Scientist: The target is a resolvase/invertase-type recombinase catalytic domain-containing protein.

Its sequence: MKPLIYGYMRVASDAPDDELDDIEQQMRRFAEVEGFCYATTFYECQNGSQAAFNELAEELQRTESHHVVVPSMSHISAHPILLAHMVQRLELDAAAQVVELCDVR

The starting minibinder: SYSEKELKMRLKLIILTVLASRLMNGKPIPFEEVLAAVRKKIEEEAGNFTPAEVEKMRENAAKAAEEVLKEFPGFQ

Backbone model:
Amino acid sequence: MKPLIYGYMRVASDAPDDELDDIEQQMRRFAEVEGFCYATTFYECQNGSQAAFNELAEELQRTESHHVVVPSMSHISAHPILLAHMVQRLELDAAAQVVELCDVR
Amino acid sequence: SYSEKELKMRLKLIILTVLASRLMNGKPIPFEEVLAAVRKKIEEEAGNFTPAEVEKMRENAAKAAEEVLKEFPGFQ
Repeated sequence: MKPLIYGYMRVASDAPDDELDDIEQQMRRFAEVEGFCYATTFYECQNGSQAAFNELAEELQRTESHHVVVPSMSHISAHPILLAHMVQRLELDAAAQVVELCDVR
Repeated sequence: SYSEKELKMRLKLIILTVLASRLMNGKPIPFEEVLAAVRKKIEEEAGNFTPAEVEKMRENAAKAAEEVLKEFPGFQ
């Protein structure tokens, strides 16, 4: 059985729906190419919010899943220290790794 | 109980938590203030660790904080 992968993206309030759909399709294609089963996408709708990120972390623990794809690390946080903190929490709490779309072809 | 590797990662998380909370204040802080906050946080979370694990974190706090701050040279 293919391992699950979750998508996570931070969306601007004025982002066009077709842009969001295109990004999600890229994450789903990444999952197909890399041998994952794409579970769902978590959308973070406010700058600085971690509400959807916390839900993602809970879902990874509940499903014993270990893989997250993002369009880029800036979707988690643009601040390097906060990014490191959030990624470290996923690794420690769910044994999960985050990959960027731009890190794979 | 945690392996040495897991305990090092847990200490790193404590340090990152301290640094992340200081970023909300928008100002760089001296290393000694970072280290004092890290030591305080270790004691606040001591119930989650064995006494030996807490002592190892106390011993390693300064070195670990220096290593984390090297990763973010613009923070200071």

Colleague: All the structures and binding effects here come from computation rather than measurement.

Scientist: Take L19M, in the binder's first helix. What does the leucine touch, and how does methionine compare?

Colleague: The starting binder can't be placed reliably on the target, so the leucine's partners are unknown. L19M ranks about the same, and the start remains the working design. The placement stays uncertain, so contacts offer no explanation.

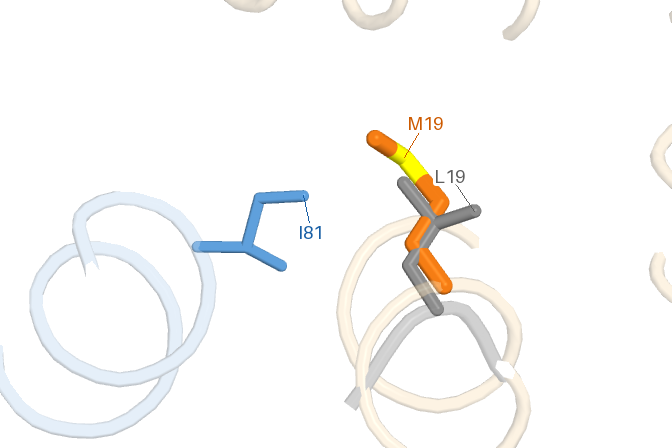
The binder's L19M substitution near target I81, with the old side chain in gray, the new one in orange and the target in blue. In every panel, a dashed line is a polar contact in that particular model; the text goes by what most predictions agree on, which may be fewer bonds.

Scientist: What about L19W, a much bulkier replacement for that leucine?

Colleague: That design ranks lower and is set aside. It has no dependable position on the target either. Tryptophan's rigid rings may be harder to accommodate than leucine or methionine.

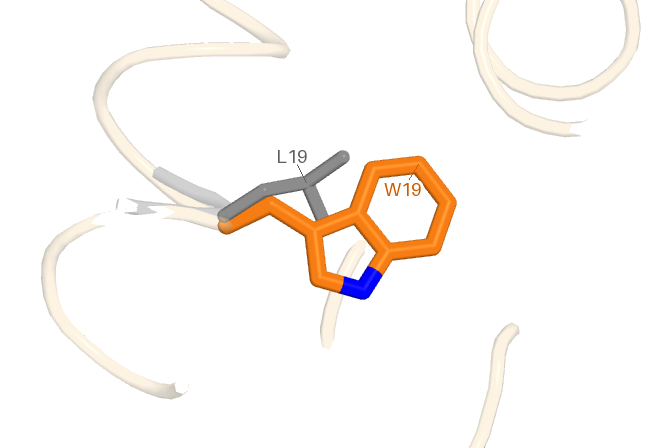
L19W, with the old binder laid onto the new pose and no target residue near enough to draw.

Scientist: L23P is a turn further along the helix, at another leucine with unknown partners. What happens?

Colleague: The modelled interaction gets weaker, so L23 stays. There are no trustworthy contacts to inspect, but proline lacks the backbone amide hydrogen used in helical hydrogen bonding and may distort the helix.

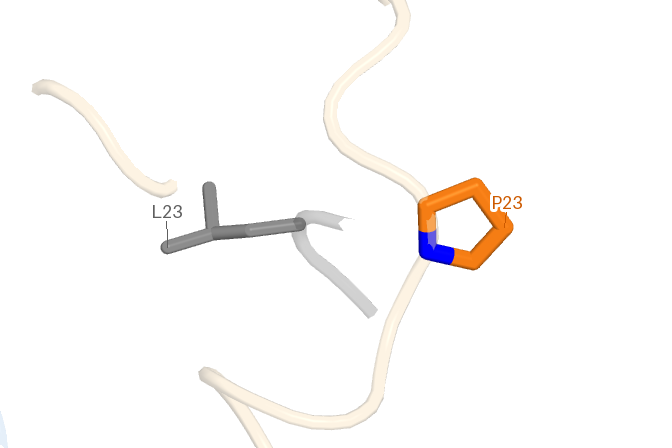
L23P, with the earlier binder superimposed on the new pose and no target residue within drawing range.

Scientist: F75Y adds a hydroxyl to a ring in the loop near the binder's C-terminus. Does it matter?

Colleague: The phenylalanine's contacts can't be assigned in the starting design, and the ranking is essentially unchanged with tyrosine. The binder still has no settled placement, and F75 is retained.

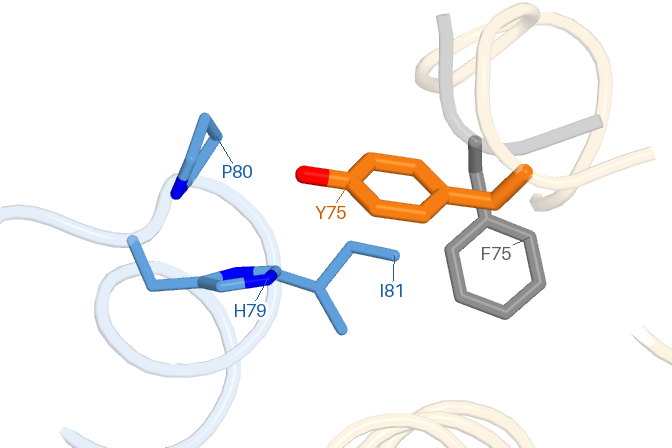
F75Y beside target residues H79, P80 and I81.

Scientist: And F75I, which replaces the same ring with a branched aliphatic side chain?

Colleague: It also comes out about level, leaving the working design as it is. With the binding geometry still unresolved, these ties say little about what position 75 would prefer in a well-seated binder.

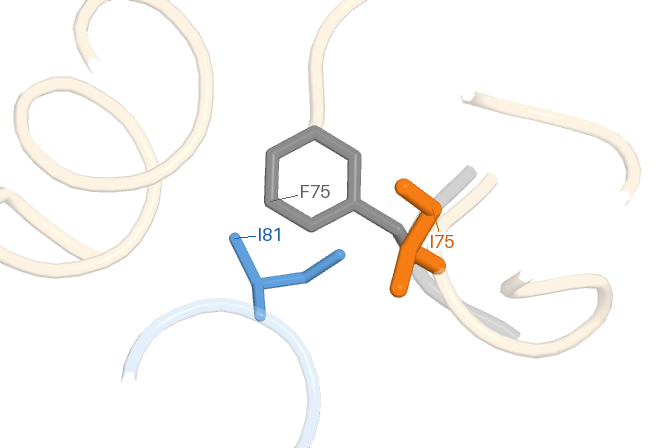
F75I shown with target I81.

Scientist: Back in the first helix, M9A shortens a methionine whose partners are also undefined. How does it fare?

Colleague: It ranks higher and becomes the working design. The binder now takes up a well-defined position, with the backbone of its A9 hydrogen-bonded to target Q88. Since that bond doesn't need a particular side chain, my inference is that removing methionine's bulk lets the helix settle against the target.

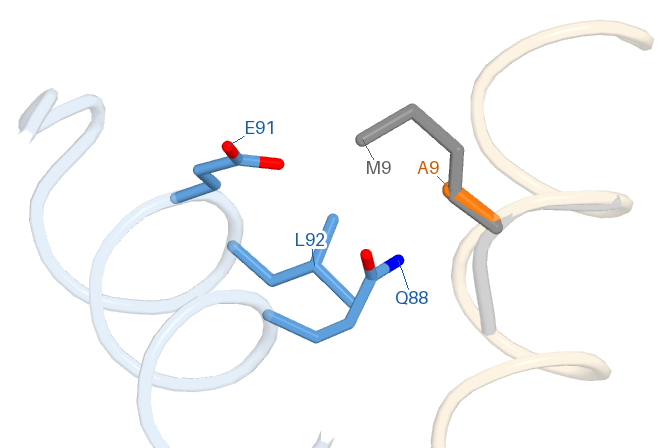
M9A with target residues Q88, E91 and L92.

Scientist: Then A9W puts tryptophan where that alanine bonds to target Q88. What is the effect?

Colleague: The modelled interaction gets much weaker, and alanine stays. The binder no longer has a reliable placement. Together with the methionine result, this suggests that position 9 has too little room for a large side chain.

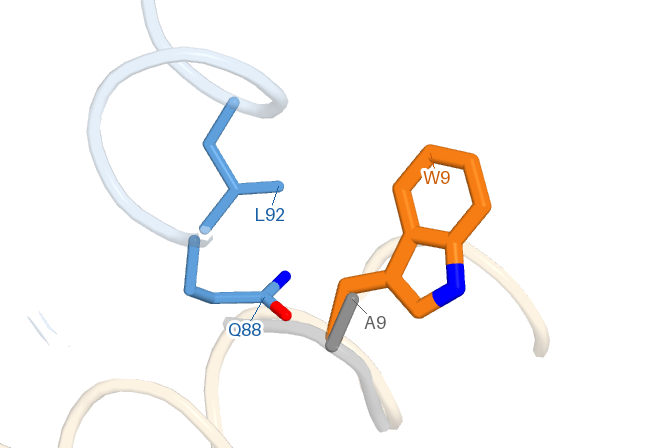
A9W alongside target Q88 and L92.

Scientist: K12R exchanges one positive side chain for another in the same helix. What is the lysine doing?

Colleague: It only grazes target Q88. With arginine the design ranks higher, so the working design now carries M9A/K12R. Binder R12 both lies against target Q88 and hydrogen-bonds to it. Arginine's longer reach and flat, donor-rich guanidinium group probably suit the glutamine better than lysine's amine does.

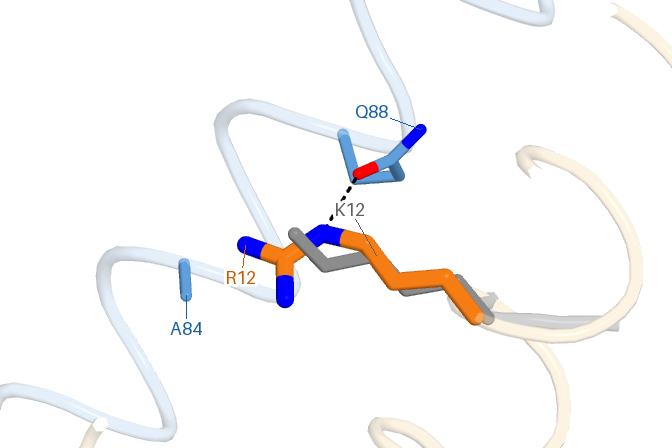
K12R near target residues A84 and Q88.

Scientist: What does A9 touch in this working design, and what comes of A9N?

Colleague: Here the alanine rests against target L92. The modelled interaction gets stronger with asparagine, which is carried forward with R12. Binder N9 keeps the contact with target L92, and further along the helix, binder A20 gains one with target H85. Asparagine may be compact enough to fit where methionine and tryptophan seem not to, while adjusting how the helix sits. The contact at position 9 alone doesn't explain the gain.

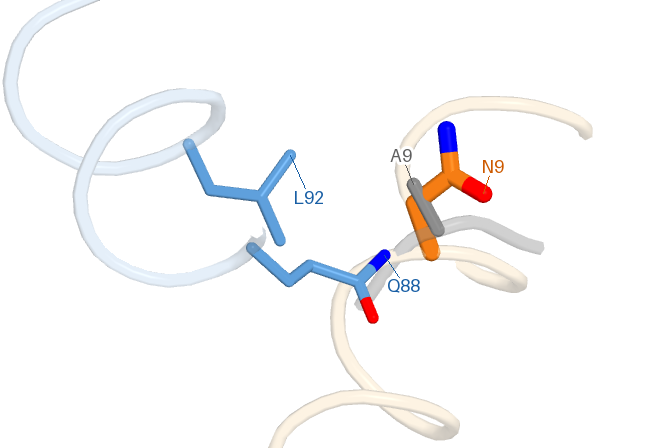
A9N next to target Q88 and L92.

Scientist: F72L is in the binder's C-terminal loop. Where does that phenylalanine sit, and how does leucine do?

Colleague: The ring lies on a nonpolar patch formed by target P80, I81 and A84. Leucine ranks far lower, so F72 is kept. The binder's position becomes uncertain. Leucine is still hydrophobic, which suggests that the patch needs the size or flat shape of the ring as well.

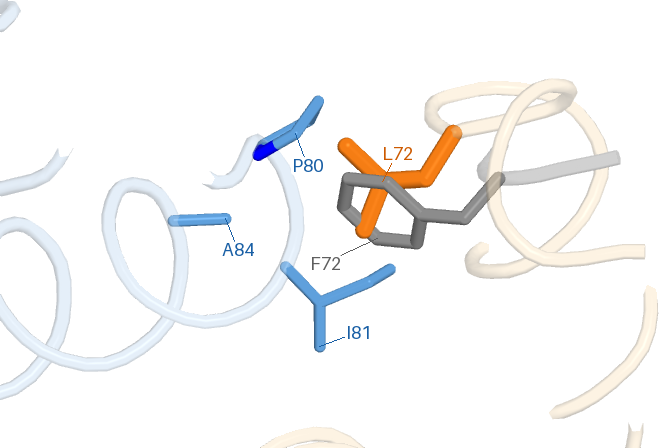
F72L with target residues P80, I81 and A84.

Scientist: A20G removes the methyl group from the helix residue that meets target H85. What follows?

Colleague: A much weaker modelled interaction, and the working design keeps A20. No dependable arrangement of the complex emerges with glycine. It offers less surface to the histidine and also tends to destabilize helices, so either effect could be responsible.

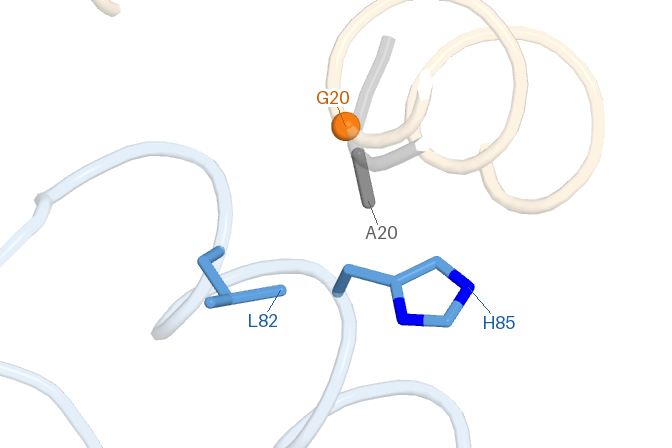
A20G beside target L82 and H85.

Scientist: How about F72D, putting aspartate in place of the ring that covers target P80, I81 and A84?

Colleague: That design ranks far lower and is dropped. As with leucine, the binder can't be placed with confidence. Losing the ring may be enough to account for both results, and burying a negative charge on a nonpolar patch would likely add a further cost.

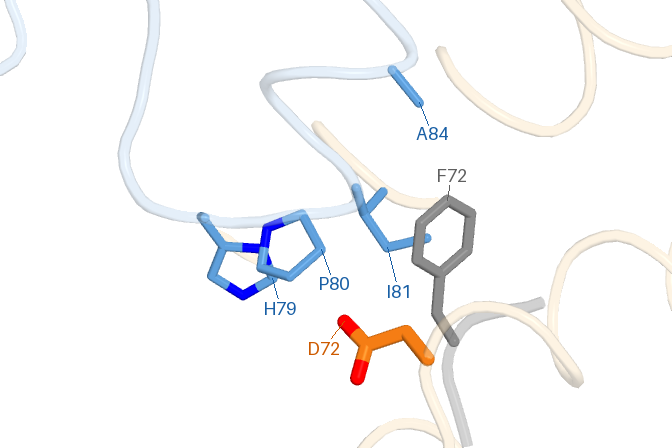
F72D among target residues H79, P80, I81 and A84.

Scientist: R10E reverses a charge in the first helix. What does the arginine contact?

Colleague: It forms a salt bridge with target D93, leans on target L92 and hydrogen-bonds to that leucine's backbone. With glutamate, the modelled interaction gets far weaker, so R10 remains. Binder E10 merely brushes target L92, with both the salt bridge and the hydrogen bond gone, and binder L13 loses its contact with target R89. Glutamate's carboxylate can't donate that hydrogen bond, and it probably repels target D93.

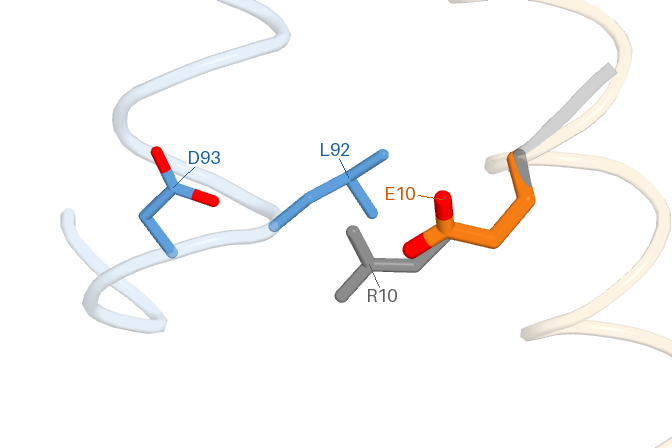
R10E shown with target L92 and D93.

Scientist: And R10G, which leaves no side chain where the arginine meets target L92 and D93?

Colleague: It ranks far below the working design too, and isn't kept. This time there is no reliable binding geometry at all. Charge repulsion can't explain a loss with glycine, so the arginine's own contacts probably matter, though a more flexible helix may contribute.

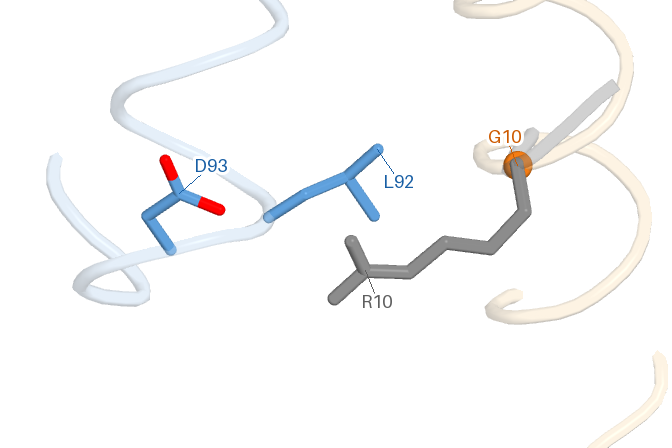
R10G near target residues L92 and D93.

Scientist: L19F returns to position 19. Does the leucine have an identifiable partner in the current working design?

Colleague: Yes, it sits against target I81. Phenylalanine ranks lower, and leucine stays. Binder F19 still touches target I81, but the contact between binder L13 and target R89 disappears. The ring may nudge the helix out of position. That would fit the earlier designs, where tryptophan ranks lower and flexible methionine makes little difference.

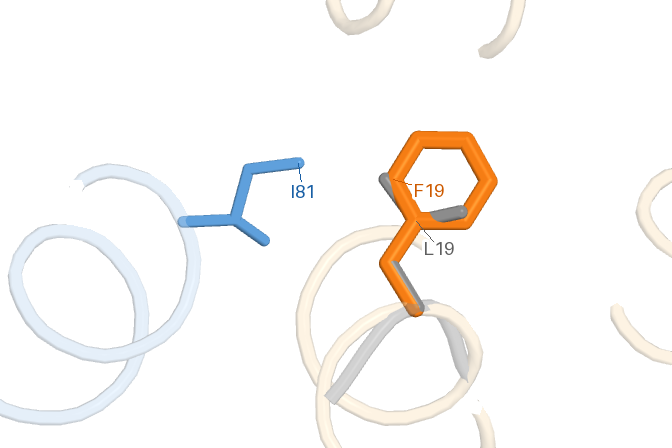
L19F next to target I81.

Scientist: L23V puts a shorter, branched side chain in the first helix. What surrounds the leucine, and how does valine compare?

Colleague: The leucine nestles against target H79, in a loop, and target I81 and L82, in the adjoining helix. The modelled interaction gets much stronger with valine, and this becomes the working design. Binder V23 keeps the same partners, while its neighbor M24 now reaches target L82. The smaller side chain plausibly lets this end of the helix sit closer, and unlike proline it preserves backbone hydrogen bonding.

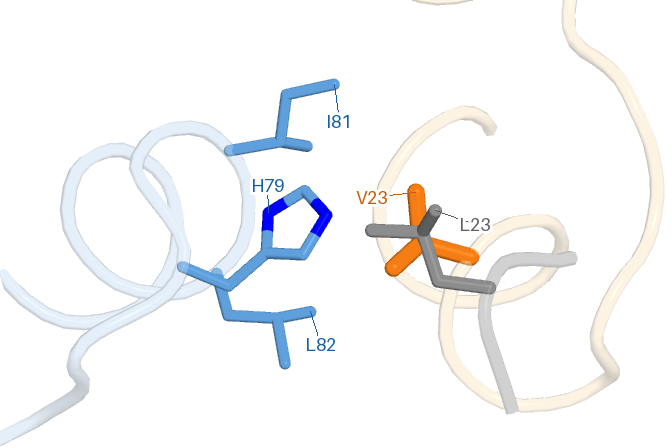
L23V with target residues H79, I81 and L82.

Scientist: Which design ranks highest overall?

Colleague: The one carrying M9N/K12R/L23V relative to the start. It ranks far higher than the starting design, and its interface is predicted with confidence.

Its sequence: SYSEKELKNRLRLIILTVLASRVMNGKPIPFEEVLAAVRKKIEEEAGNFTPAEVEKMRENAAKAAEEVLKEFPGFQ

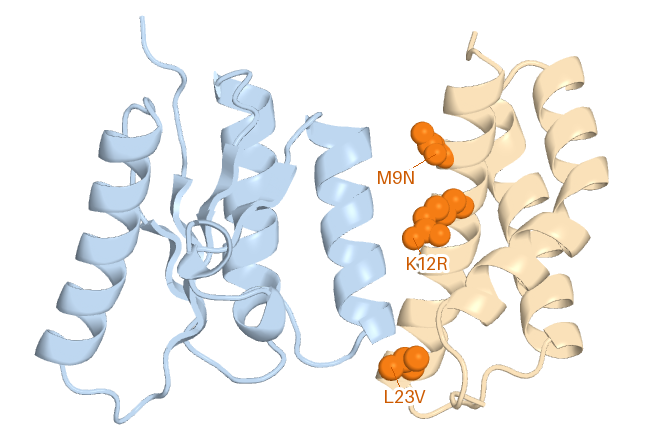
The whole final complex, with the target in pale blue, the binder in pale orange and the side chains that differ from the start as orange spheres.

Scientist: So what does this target want from a binder?

Colleague: The predictions favor a helix laid along the target's surface from H79 to D93. At one end they favor arginine at binder position 10, for target D93 and the backbone of L92, and at position 12, for target Q88. Binder position 9, beside target L92, does best with a compact residue, asparagine ranking above alanine.

In the middle, binder L13 meets target Q88, R89 and L92, binder L16 meets target A84, H85 and Q88, and binder T17 hydrogen-bonds to target H85. None of these designs varies those positions, so their preferences are untested. Binder position 20 favors alanine over glycine against target H85.

At the other end, the predictions favor closely fitted nonpolar side chains: valine at binder position 23, with M24 alongside reaching target L82, and phenylalanine at position 72 over target P80, I81 and A84. Binder F75 also touches target H79, P80 and I81, although its importance is unclear.

They disfavor bulk at binder position 9, aromatic rings at 19, glycine at 10 or 20, proline at 23, a negative charge at 10, and trading the ring at 72 for leucine or aspartate.